# Interface replacements in a minibinder against a Clostridium LXG protein

The target was an LXG domain-containing protein from Clostridium, possibly just one domain of it.

Target sequence: MDKQIELKRLIADFNVVVNRLNKADKYFNNESDRKCTDEDFEKFEPTYTSLLKQASEFANRIENFIGRPLTTYESLHGINI

Starting binder: MKKEKEKEKEKKKYAKFLLLKFKEFLKKQKSPKMIKRAYLFFRREAKEYGLDEAAEEIYDYYTEVIEEFEKEQ

Computed backbone of the complex, before any changes:
């Protein structure tokens, strides 16, 4: 019961971080409305690192709950509930 | 902190995410300048965290991508 709620919260947090990473990727690829300059890339690097660390930490905790590694799709796009 | 096993597990997962995001980013890139910038960032991150194997894989993938760009030109 409480463990299922904790897992759902972990997945939700993971999906938020993955979505933020994907927005950053689109920005760096100039696929968004904003244009990304070389200076913008450098300014955002610490934030991107923080998001990567958060995603990996959440993924590790989720994998401990479910007893399997995340798929490539789940790692890149988030986990469907 | 005495949980060295947890740190190694976290490092391994971070290495997987670094490599995965790096490869996905480079698949979409059309600019050699942006490819080099991404390479420098991801390799630096791997080295700063002591992820030598990941840093070498990042280098290997980067060289493969750049060689393909040179063939197309």
């Amino acid at each position: 019961m409480d463990k299922q709620i904790e897992l759902k919260r972990l997945i939700a947090d993971f999906n938020v971080v993955v979505n933020r990473l994907n927005k950053a990727d689109k920005y760096f690829n100039n696929e968004s409305d904003r244009k990304c300059t070389d200076e913008d890339f450098e300014k955002f690097e610490p934030t991107y690192t923080s998001l990567l660390k958060q995603a990996s930490e959440f993924a590790n905790r989720i994998e401990n709950f479910i007893g399997r590694p995340l798929t490539t799709y789940e790692s890149l796009h988030g986990i469907n509930i | 902190m005495k949980k060295e096993k947890e740190k190694e597990k976290e490092k391994k997962k971070y290495a997987k995410f670094l490599l995965l995001k790096f490869k996905e980013f480079l698949k979409k890139q059309k600019s050699p300048k942006m490819i080099k910038r991404a390479y420098l960032f991801f390799r630096r991150e791997a080295k700063e965290y002591g992820l030598d194997e990941a840093a070498e894989e990042i280098y290997d993938y980067y060289t493969e991508v750049i060689e393909e760009f040179e063939k197309e030109q």

Every structure and binding outcome here was computed rather than measured.

## Step 1: K to T at position 28, F to I at position 41

In the predictions, this variant seemed to bind less strongly than the starting design, which remained the incumbent. On binder helix 1, T28 hydrogen-bonded to target N29, which K28 had only grazed. On helix 2, I41 still met target F41 and E45 but lost Y48, and packing shifted elsewhere. Losing the aromatic contact may have hurt, though neither replacement was tested alone.

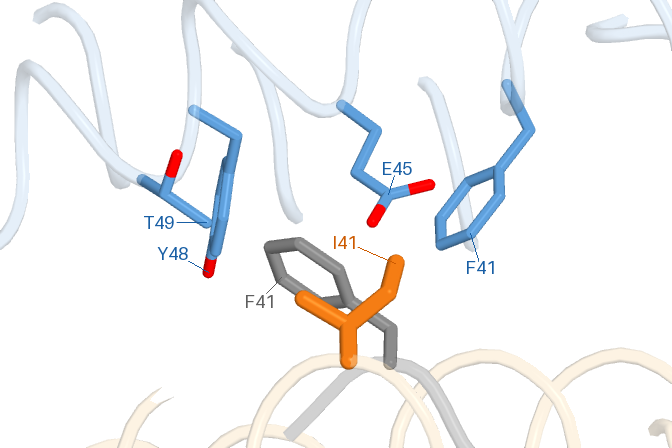
F to I at position 41 (old side chain gray, new orange), with target F41, E45, Y48 and T49 in blue. Only one of the repeated predictions is pictured each time, with dashes for its possible hydrogen bonds; the discussion ignores those that don't recur across predictions.

## Step 2: F to I at position 17

With this replacement present, the binder's hold was predicted to stay about the same, and F17 was kept. Its ring reached from helix 1 to target F14, A55, S56, A59 and S75. Isoleucine retained only A55 and S56, suggesting that a smaller hydrophobic group sufficed.

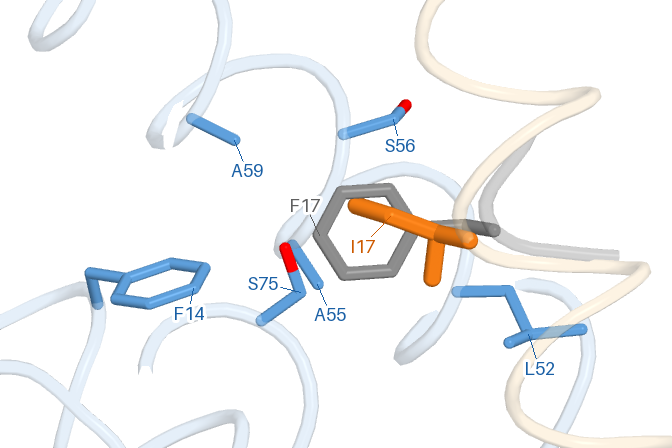
F to I at position 17, with target F14, L52, A55, S56, A59 and S75.

## Step 3: K to M at position 13

Grafting this replacement onto the incumbent improved its predicted grip, and it was carried forward. On helix 1, K13 had lain against target S56 and A59 and formed a salt bridge with E63. Methionine gave up the bridge but packed against all three, plus N60. An uncharged, flexible chain probably suited the surface around the small A59 better.

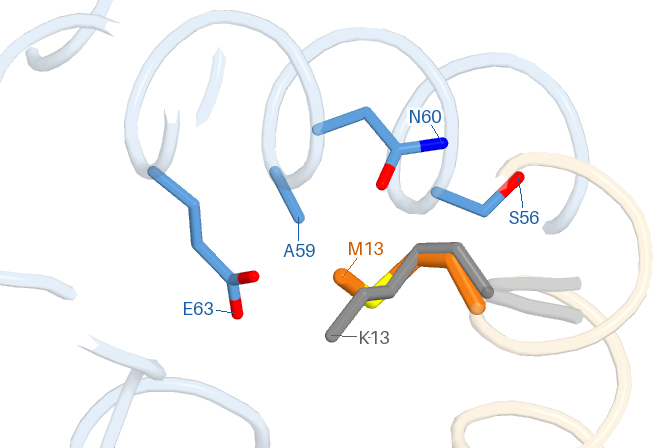
K to M at position 13, with target S56, A59, N60 and E63.

## Step 4: E to M at position 10

The modelled variant appeared to bind about as strongly as the incumbent and was set aside. Binder E10 had skimmed target N60, whereas methionine rested against target E57. Replacing an acid near another acid apparently brought little benefit here.

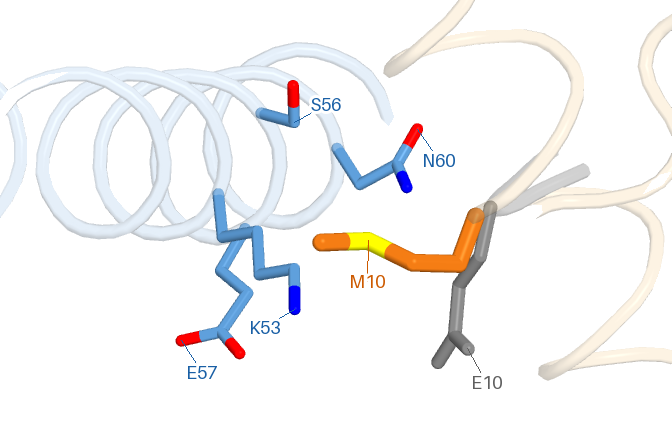
E to M at position 10, with target K53, S56, E57 and N60.

## Step 5: Q to S at position 29, M to L at position 34

With both replacements present, the hold was predicted to tighten, making this the incumbent. In the binder's loop, S29 kept the hydrogen bond to target N29 but lost one to the F28 backbone. On helix 2, residue 34 moved from target F41 to N29 and E31.

Binder R37 also gained hydrogen bonds to the backbone of target F28 and C36. The pair may have let that arginine settle in, but neither replacement could be credited alone.

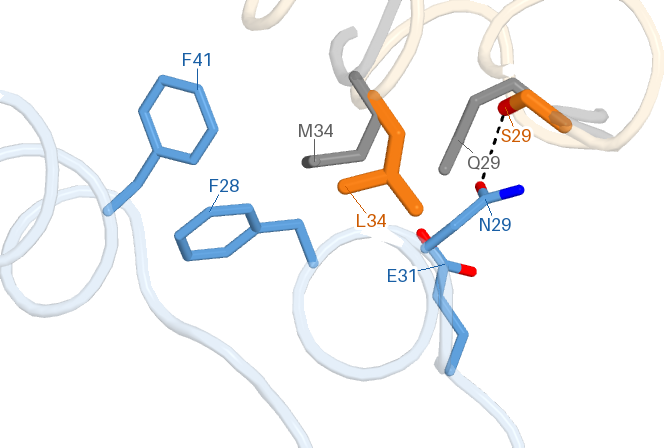
Q to S at position 29 and M to L at position 34, with target F28, N29, E31 and F41.

## Step 6: K to R at position 9

Adding this replacement left the computed grip essentially unchanged, so K9 stayed. Early in helix 1, arginine preserved lysine's hydrogen bond to target N64 but lost its packing against N60, apparently at little cost.

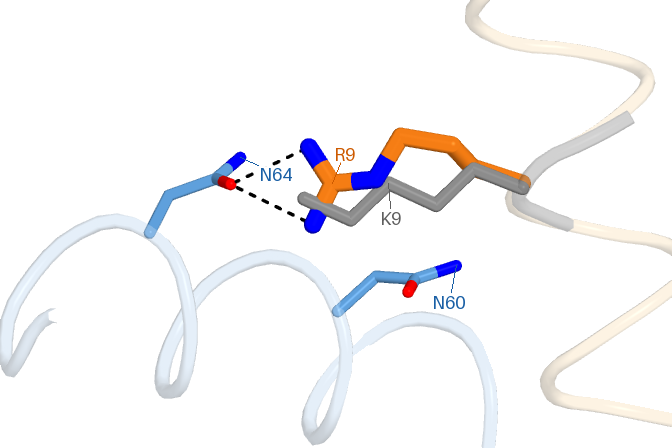
K to R at position 9, with target N60 and N64.

## Step 7: Y to Q at position 14, F to N at position 17

This variant was predicted to bind far less strongly than the incumbent and was dropped. Binder Y14 had covered target L52, K53 and S56, next to the patch beneath binder F17. The variant could not be placed reliably, so its contacts were unknown. Swapping both rings for polar amides probably removed much of helix 1's hydrophobic footing, though each replacement's share was unresolved.

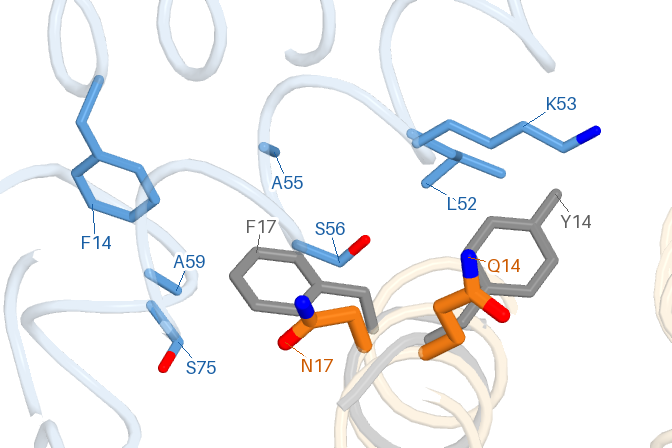
Y to Q at position 14 and F to N at position 17, overlaid on the earlier pose, with target F14, L52, K53, A55, S56, A59 and S75.

## Step 8: R to K at position 44

With lysine in place, the hold was expected to remain similar, and R44 was retained. Either positive side chain formed a salt bridge from helix 2 to target E45.

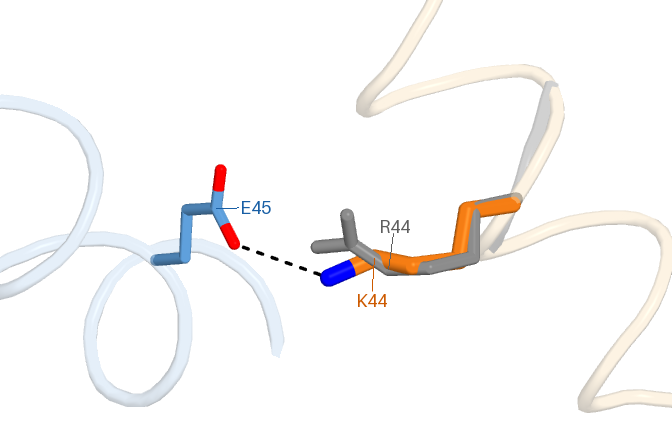
R to K at position 44, with target E45.

## Step 9: K to N at position 9

Grafting in asparagine left the predicted grip much as it was, and the incumbent stood. The shorter side chain lost the hydrogen bond to target N64 and only brushed N60, suggesting that these contacts contributed little.

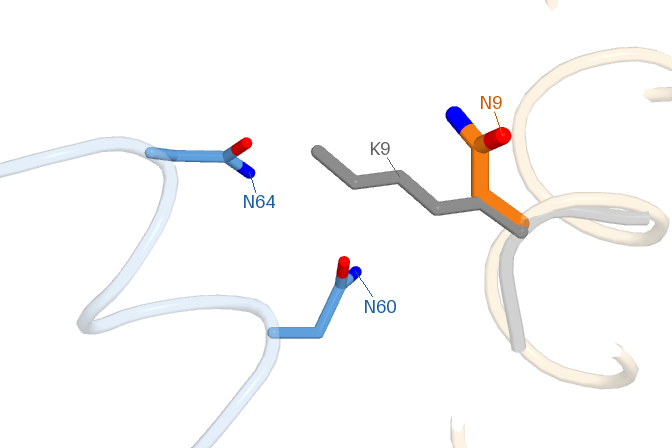
K to N at position 9, with target N60 and N64.

## Step 10: K to Q at position 9

The glutamine variant seemed, as modelled, to bind about as well as the incumbent and was not adopted. Although longer than asparagine, it too missed target N64 and scarcely reached N60.

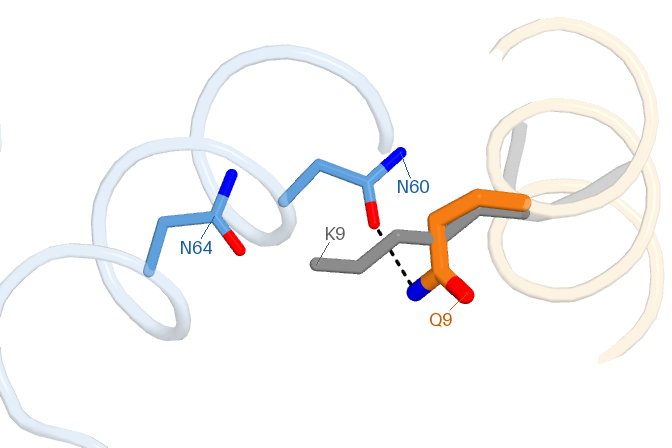
K to Q at position 9, with target N60 and N64.

## Step 11: F to H at position 42

Provided histidine was present, the hold was predicted to tighten, and this became the incumbent. On helix 2, F42 had leaned on target Y48, which H42 hardly touched. Binder M13 also lost its packing with target E63, as did binder Y14 with target S56. These contacts did not explain the gain.

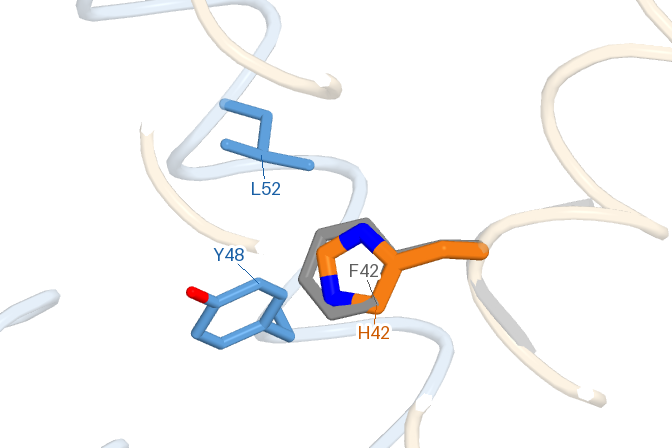
F to H at position 42, with target Y48 and L52.

## Step 12: F to I at position 17

Grafting this replacement onto the new incumbent left its computed grip about level, so F17 stayed. Isoleucine again kept target A55 and S56 while giving up F14, A59 and S75, further evidence that the ring itself was dispensable.

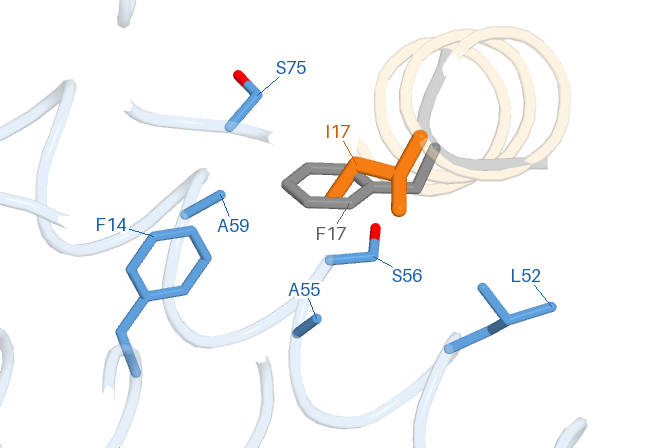
F to I at position 17, with target F14, L52, A55, S56, A59 and S75.

## Step 13: L to A at position 18

The alanine variant appeared to match the incumbent in predicted binding and was not kept. Both side chains sat on helix 1 at the fringe of target L52, so trimming the leucine probably sacrificed little direct contact.

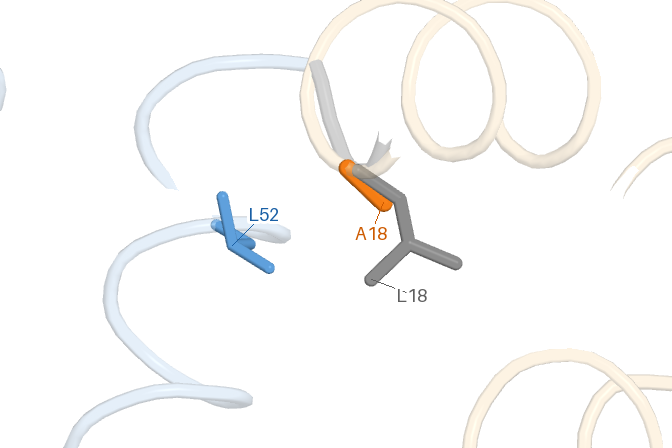
L to A at position 18, with target L52.

## Step 14: R to L at position 44

With leucine present, the hold was expected to stay roughly steady, and R44 remained. Leucine lost the salt bridge to target E45 and found no lasting contact instead. The bridge may have been worth little, as is common for ion pairs exposed to water.

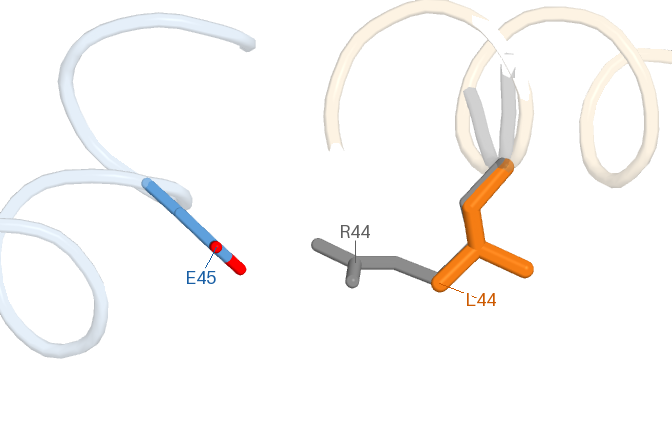
R to L at position 44, with target E45.

## Step 15: L to K at position 34, R to Y at position 37

Grafting this pair onto the incumbent loosened its predicted grip, and both were discarded. Binder K34 rested on target N29, as leucine had. Binder Y37 still packed against target D38 and hydrogen-bonded to it. However, it lost arginine's salt bridge there, along with the packing on target F41 and the bonds to the F28 and C36 backbone. That loss was the likelier cause, though K34 could have contributed.

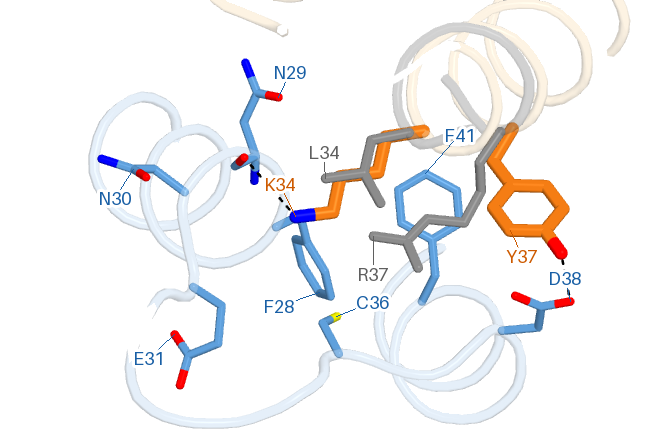
L to K at position 34 and R to Y at position 37, with target F28, N29, N30, E31, C36, D38 and F41.

## Step 16: E to V at position 24

The modelled variant seemed to bind less strongly than the incumbent, so E24 stayed. Both residues met target L76, but binder K21 lost its packing with target L52, and binder F25 with target D25. Beta-branched valine suits helices less well than glutamate and may have disturbed helix 1.

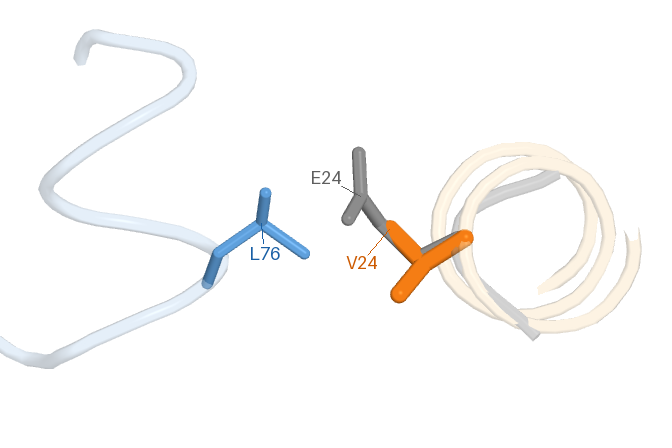
E to V at position 24, with target L76.

## The final design and what this target wants

The best design carried K to M at position 13, Q to S at position 29, M to L at position 34 and F to H at position 42. It was predicted to bind far better than the start, with a confidently modelled interface.

Final binder: MKKEKEKEKEKKMYAKFLLLKFKEFLKKSKSPKLIKRAYLFHRREAKEYGLDEAAEEIYDYYTEVIEEFEKEQ

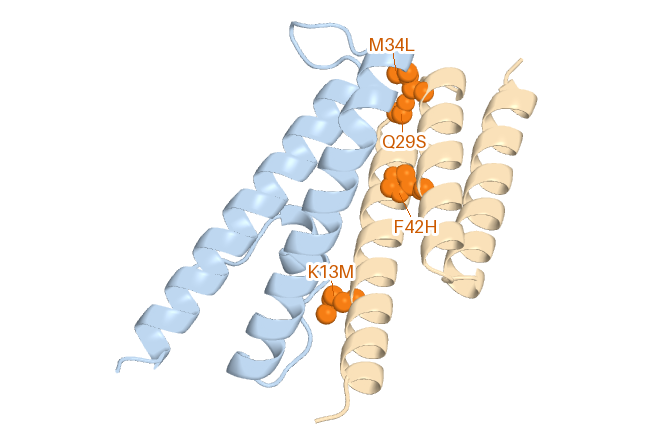
The final complex, with the target pale blue, the binder pale orange and side chains that differ from the start as orange spheres.

On binder helix 1, the predictions favored hydrophobic packing along target L52 to N60, supplied by M13, Y14 and either F or I at position 17. Binder K21, paired with target D25, and F25, against target F28, extended this face but were never varied.

In the binder's loop and helix 2, the predictions favored S29 with L34, histidine at position 42, and probably an aromatic ring at position 41. They also appeared to favor R37, which engaged both target D38 and the nearby backbone. Binder positions 9, 10, 18 and 44 tolerated everything tried.

The predictions argued against polar amides at positions 14 and 17 together, valine at position 24, T28 with I41, and K34 with Y37.